The target is the mycothiol-dependent maleylpyruvate isomerase metal-binding domain-containing protein from a Chloroflexota bacterium.

Target sequence: MPGRDELIQGLQGLNARIDGLADAIVANPEAPLPEGEWRVRDALSHLAASSNPVPRVLERARGGEGGGMPSNDEQVAERADVSAADLIAEVKAGHEASIAALGEADEELLAVEIPLGFRPGDIAVGDLLGMLVTSHESGHIDDIEAALA

Starting minibinder sequence: MKFRGFRSDSDEELTDEEQLARIAEVRAILDEPRPRSSAEGEAKAMRIAAVLSDEMREAFLAFAGDPHLRLQAFANMRLDLDLLEEEIEERRRR

Here is the predicted structure of the unmutated complex.
Amino acid sequence: MPGRDELIQGLQGLNARIDGLADAIVANPEAPLPEGEWRVRDALSHLAASSNPVPRVLERARGGEGGGMPSNDEQVAERADVSAADLIAEVKAGHEASIAALGEADEELLAVEIPLGFRPGDIAVGDLLGMLVTSHESGHIDDIEAALA
Amino acid sequence: MKFRGFRSDSDEELTDEEQLARIAEVRAILDEPRPRSSAEGEAKAMRIAAVLSDEMREAFLAFAGDPHLRLQAFANMRLDLDLLEEEIEERRRR
Repeated sequence: MPGRDELIQGLQGLNARIDGLADAIVANPEAPLPEGEWRVRDALSHLAASSNPVPRVLERARGGEGGGMPSNDEQVAERADVSAADLIAEVKAGHEASIAALGEADEELLAVEIPLGFRPGDIAVGDLLGMLVTSHESGHIDDIEAALA
Repeated sequence: MKFRGFRSDSDEELTDEEQLARIAEVRAILDEPRPRSSAEGEAKAMRIAAVLSDEMREAFLAFAGDPHLRLQAFANMRLDLDLLEEEIEERRRR
């Protein structure tokens, strides 16, 4: 299970990757991804909607209710008129909010187990957040990078 | 938390060694280069699904069958494999 510092470094690393791609993204936000019907800007819209999972997941660890998320297609449709530059800014702002929330939370919350939701079983908060940052968001950034190569 | 399993040809539970082999098999598929088309992505998902029990296969393909959800499905699978391997390794150290 990743610790607080590992999660924060991961989020900072995602912002650094996005910064490195920013000019290429703005130059060609309509480039198609390797698979599916999404373009670079659509993956960015999904990342923007999902860039701040930490407050929601920590609220669930504290016994509260995390709100549901719109579907991926709804996330894309909601941002249809948002510029690529503003999408990048929204993604980075979500990561910064997650970093701030991790910095203020009790590190013991990372070991709390919560229901995964889409299949049986519970998962430690830290493992869930690590998967979202390390595998899921990184995967979308990899797709964006490949589309712009 | 319990990972609900790999396909078994018998009524007996898989041994720890058999489970580690299935983990390695699915990891090798996950570690292949990124799909370059929707057809490649679907084929990769089906190869992973073939290793899983019927129940786990259904749950996995609900996400992995859609190219817009496939990255999440692969990320979820990698996490499940990592947690199962750690459980097995902890058990074997006792």

Every structure and outcome described here is a computed prediction, unconfirmed by experiment.

The first variant changes binder Leu71 to Arg. This helix 4 leucine rests against target Gly139 and His140. Compared with the parent, meaning the best design so far, the variant ranks lower for predicted binding and is dropped. It cannot be placed reliably on the target, perhaps because a long, charged side chain fits poorly where a compact hydrophobic one sat.

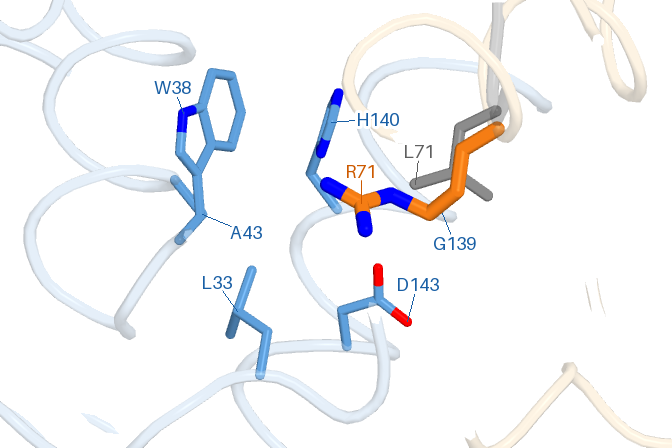
Leu71 to Arg, overlaid on the parent's pose, with the old side chain gray, the new one orange and target residues, including Gly139 and His140, blue. Dashes in these pictures mark polar contacts in a single prediction; the text follows the consensus of the predictions, so the two can differ.

Binder Asp80 to Leu replaces a helix 4 residue that forms a salt bridge with target Arg119. The predicted outcome is a loss of binding. No dependable binding geometry emerges; a greasy side chain is plausibly a poor neighbor for the charged arginine.

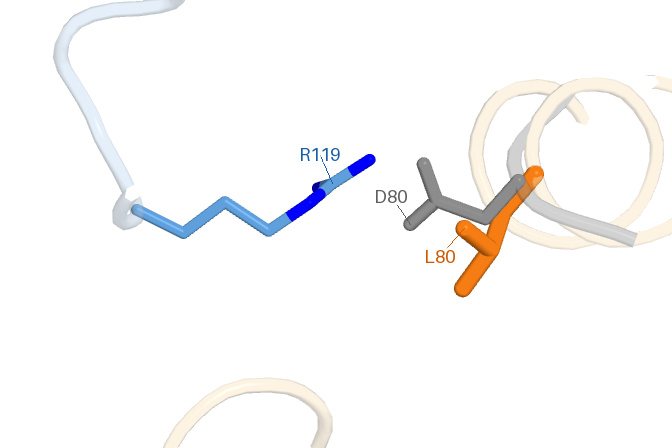
Asp80 to Leu, overlaid on the parent's pose beside target Arg119.

Binder Ser38 to Thr alters a helix 2 residue that hydrogen bonds to the backbone of target Gly36. With this mutation, modelled binding appears enhanced, and the variant becomes the parent. Threonine keeps the same bond, so the contacts do not explain the gain, though its branched side chain may hold the hydroxyl steadier.

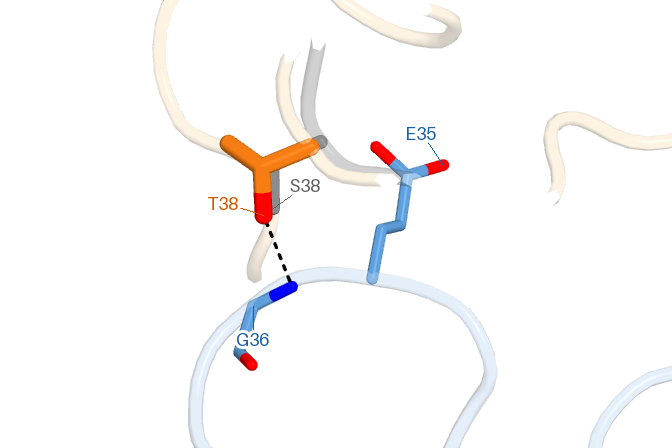
Ser38 to Thr, with target Glu35 and Gly36.

Binder Leu83 to Phe enlarges a helix 4 residue that only grazes target Asp127. Predicted binding is likely worse than the parent's. The ring meets target Ile123 and Asp127, and binder Arg34 gains a hydrogen bond to the target's Gly139 backbone. However, binder Phe63, Ala75 and Leu79 lose contact with target Phe118, His136 and Asp127, respectively, suggesting that the added bulk displaces existing packing.

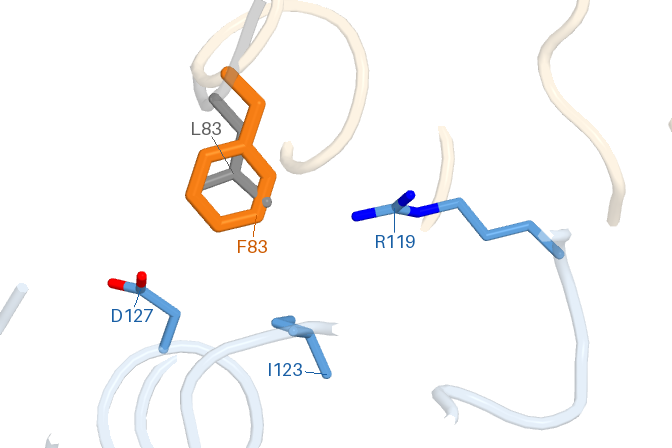
Leu83 to Phe, with target Arg119, Ile123 and Asp127.

Binder Leu79 to Ser shortens a helix 4 side chain lying across target Ile123, Asp127 and Met131. The computed consequence is weakened binding. Serine retains only the Met131 contact, and nearby packing rearranges. A small polar group probably covers too little of this largely hydrophobic patch.

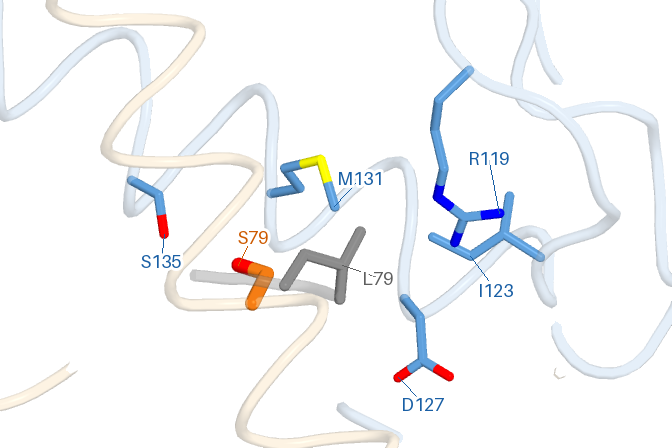
Leu79 to Ser, with target residues including Ile123, Asp127 and Met131.

Binder Pro67 to Leu changes a loop residue set against target Gly36. The prediction marks this as probably a much worse binder. Its position on the target is uncertain. Proline restricts the backbone and may shape the loop so that neighboring binder His68 can hydrogen bond to the target.

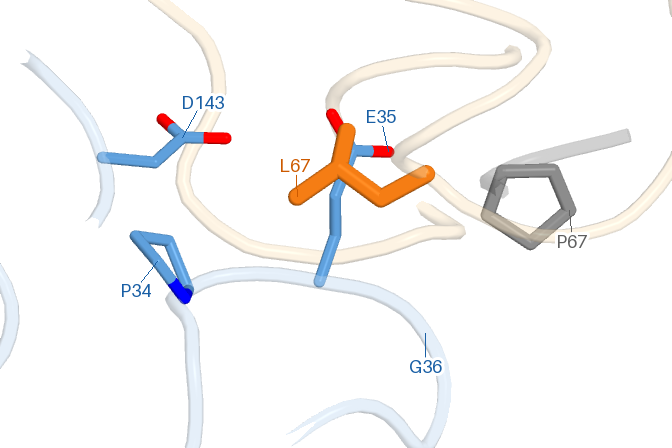
Pro67 to Leu, overlaid on the parent's pose near target Pro34, Glu35 and Gly36.

Binder Arg70 to Glu reverses the charge of a helix 4 residue that lies against target Glu35 and forms a salt bridge with it. Set against the parent, the variant ranks far lower for predicted binding. No trustworthy complex results. Loss of the ion pair is the likely cause, possibly compounded by repulsion between the two carboxylates.

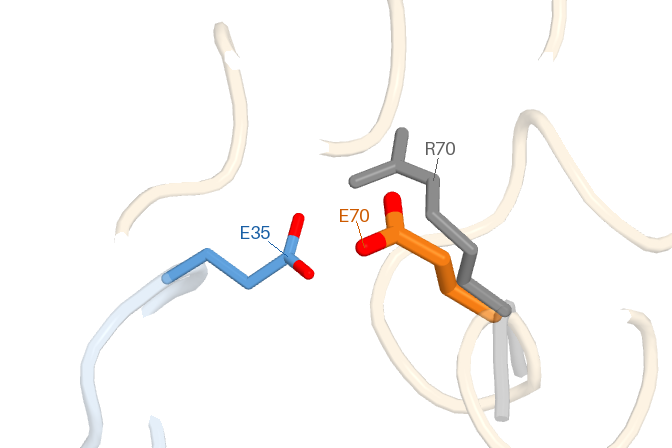
Arg70 to Glu, overlaid on the parent's pose beside target Glu35.

Binder Ala75 to Gly removes a helix 4 methyl group nestled among target Met131, Ser135 and His136. The outcome is an expected loss of binding. Glycine keeps only a faint contact with Ser135. The methyl seems to fill a small hollow, and glycine may also destabilize the helix.

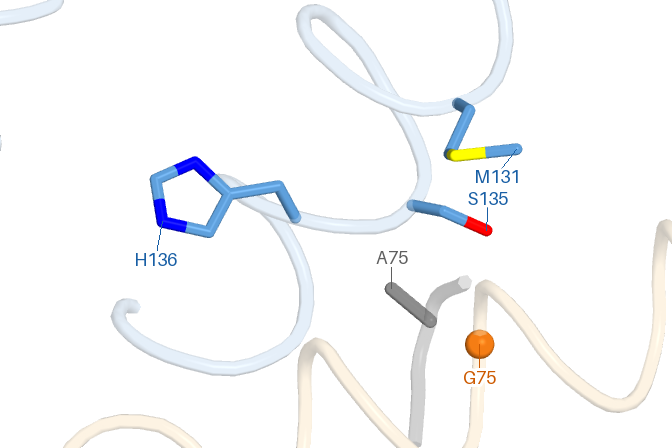
Ala75 to Gly, with target Met131, Ser135 and His136.

Binder Asp80 to Asn turns the salt-bridge partner of target Arg119 into a neutral amide. In its presence, predicted binding appears essentially unaffected, and the parent keeps aspartate. Asparagine merely brushes Arg119, so the salt bridge looks dispensable. Read alongside the leucine variant, this suggests that polarity matters more here than charge.

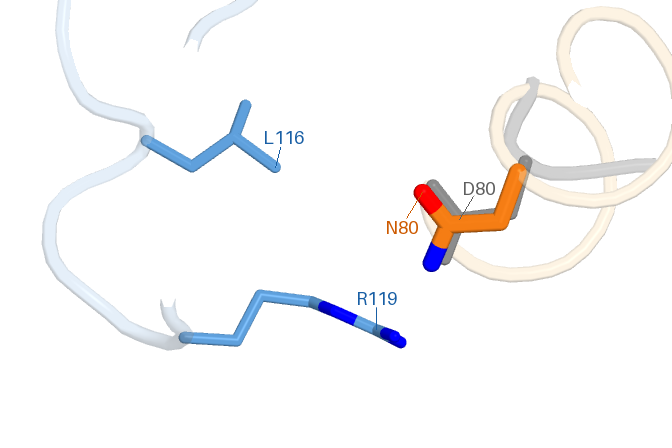
Asp80 to Asn, with target Leu116 and Arg119.

Binder Arg70 to Met puts a long, uncharged side chain in place of the one paired with target Glu35. Computed binding is likely far worse than the parent's. The variant finds no convincing placement, which suggests that length and flexibility cannot substitute for the positive charge.

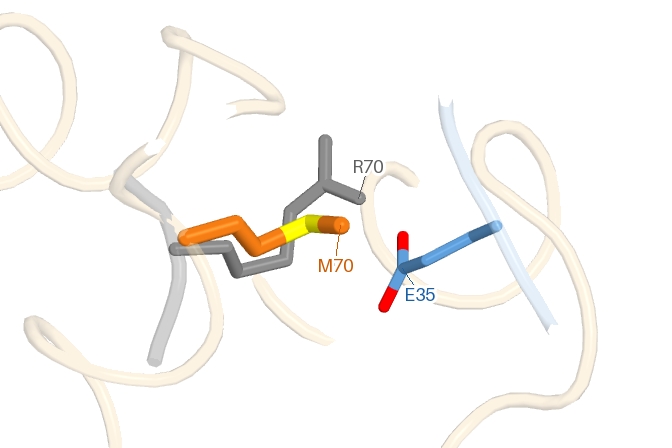
Arg70 to Met, overlaid on the parent's pose beside target Glu35.

Binder Pro35 to Lys replaces a loop residue that leans on the target's Glu35. The predicted consequence is greatly weakened binding. The complex is too uncertain for new contacts to be read. Although lysine could in principle pair with the glutamate, the rigidity that proline gives this loop may count for more.

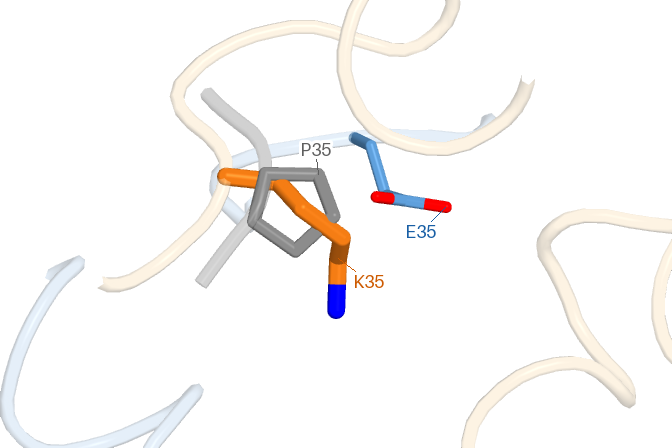
Binder Pro35 to Lys, with target Glu35.

Binder Gln72 to Met exchanges a polar helix 4 residue touching target His136 for a nonpolar one of similar length. By prediction this is probably a better binder, and it becomes the parent, with Thr38 retained. Methionine keeps the His136 contact and adds target Met131 and Leu132, while binder Asn76 also reaches Met131. The flexible thioether presumably suits these hydrophobic neighbors better than an amide does.

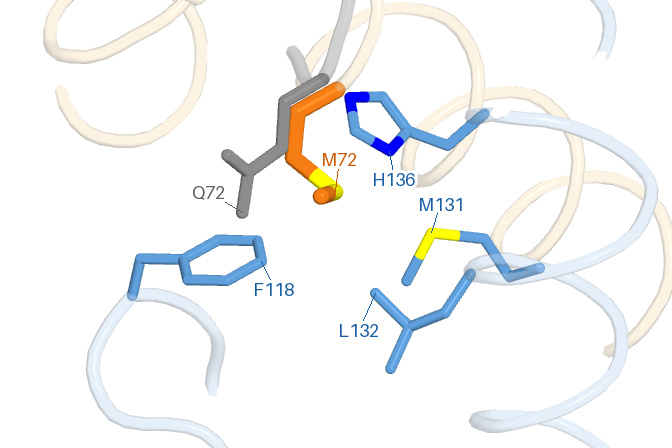
Gln72 to Met, with target Phe118, Met131, Leu132 and His136.

Binder Leu79 to Val puts a shorter hydrophobic residue where leucine spans target Ile123, Asp127 and Met131. Relative to the parent, the variant ranks lower for modelled binding. Like serine, valine holds only Met131, and binder Arg70 also loses its packing against target Glu35. Position 79 apparently needs reach as well as nonpolar character.

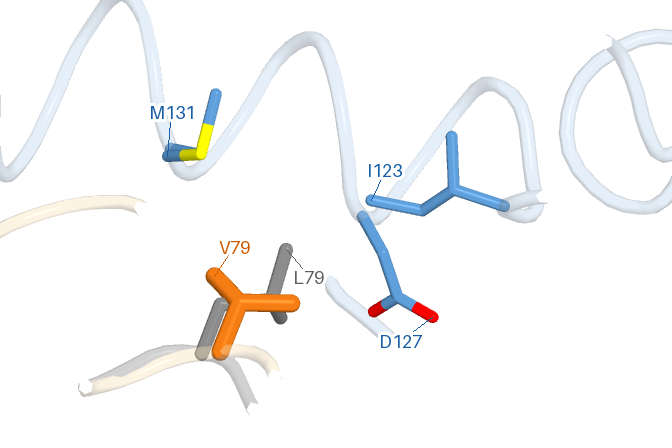
Leu79 to Val, with target Ile123, Asp127 and Met131.

Binder Ala75 to Ile enlarges the residue seated among target Met131, Ser135 and His136. The computed outcome is a loss of binding. Isoleucine touches the same residues, but binder Met72 loses target Leu132, binder Asn76 loses target Met131, and binder Arg70 no longer lies against target Glu35. New contacts elsewhere evidently do not compensate. Together with the glycine result, this points to a space sized for a methyl group.

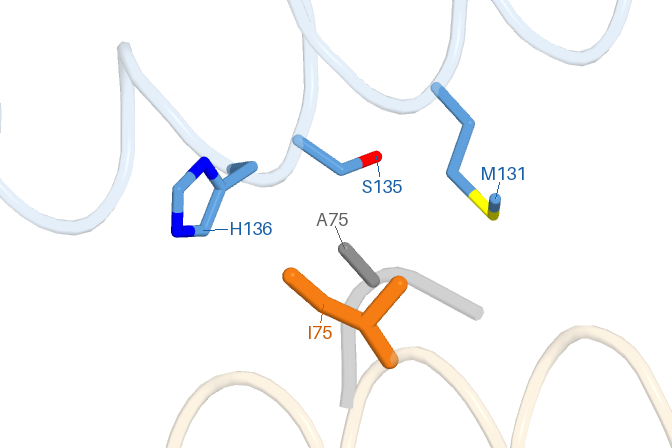
Ala75 to Ile, with target Met131, Ser135 and His136.

Binder Arg70 to Leu substitutes a helix-favoring hydrocarbon side chain for the charged partner of target Glu35. With leucine present, predicted binding appears sharply diminished. Again no reliable arrangement is found. All three replacements remove the positive charge, making the lost salt bridge their likeliest common explanation.

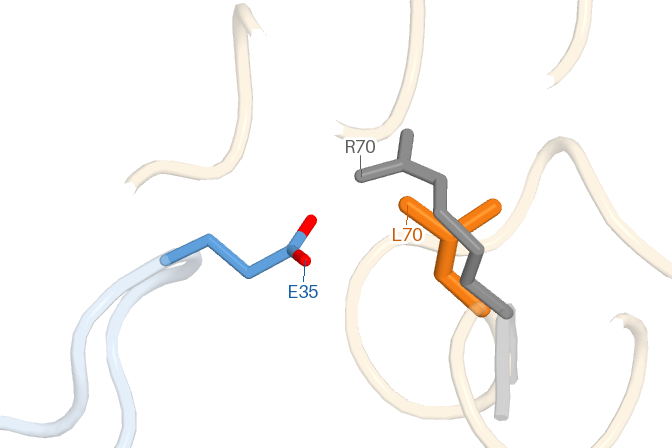
Arg70 to Leu, overlaid on the parent's pose beside target Glu35.

Binder Asn76 to Met lengthens a helix 4 residue that contacts only target Met131 in the parent. Predicted binding is likely better than the parent's, and the mutation is kept. Methionine retains Met131 and extends to target Leu116, Phe118 and Arg119. It probably succeeds by spanning a largely nonpolar surface that the short amide covered poorly.

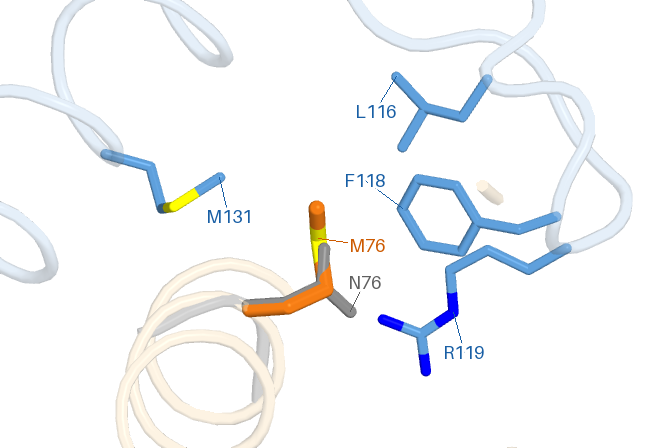
Asn76 to Met, with target Leu116, Phe118, Arg119 and Met131.

The best design overall combines Ser38 to Thr, Gln72 to Met and Asn76 to Met. It ranks far above the starting minibinder for predicted binding, and its interface is modelled with confidence.

Final sequence: MKFRGFRSDSDEELTDEEQLARIAEVRAILDEPRPRSTAEGEAKAMRIAAVLSDEMREAFLAFAGDPHLRLMAFAMMRLDLDLLEEEIEERRRR

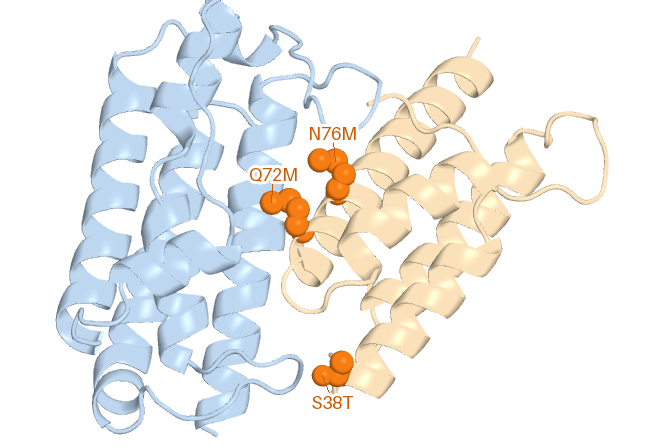
The final complex, with the target pale blue, the binder pale orange and the side chains that differ from the start as orange spheres.

The predictions favor a binder whose helix 4 presents closely fitted nonpolar side chains to the surface around target Met131. That means long, flexible methionines at binder positions 72 and 76, a small alanine at 75 and the reach of leucine at 79, with another leucine at 71 against target Gly139 and His140. At the target loop bearing Glu35 and Gly36, they favor binder Arg70 for its salt bridge, Thr38 as a hydrogen bond partner, and prolines at binder positions 35 and 67. Binder position 80 accepts either aspartate or asparagine.

The changes most to be avoided, by these predictions, are removing the charge of binder Arg70 and replacing either of those prolines. Also disfavored in the binder are arginine at 71, leucine at 80, a shorter side chain at 79, shrinking or enlarging Ala75, and a bulky ring at 83.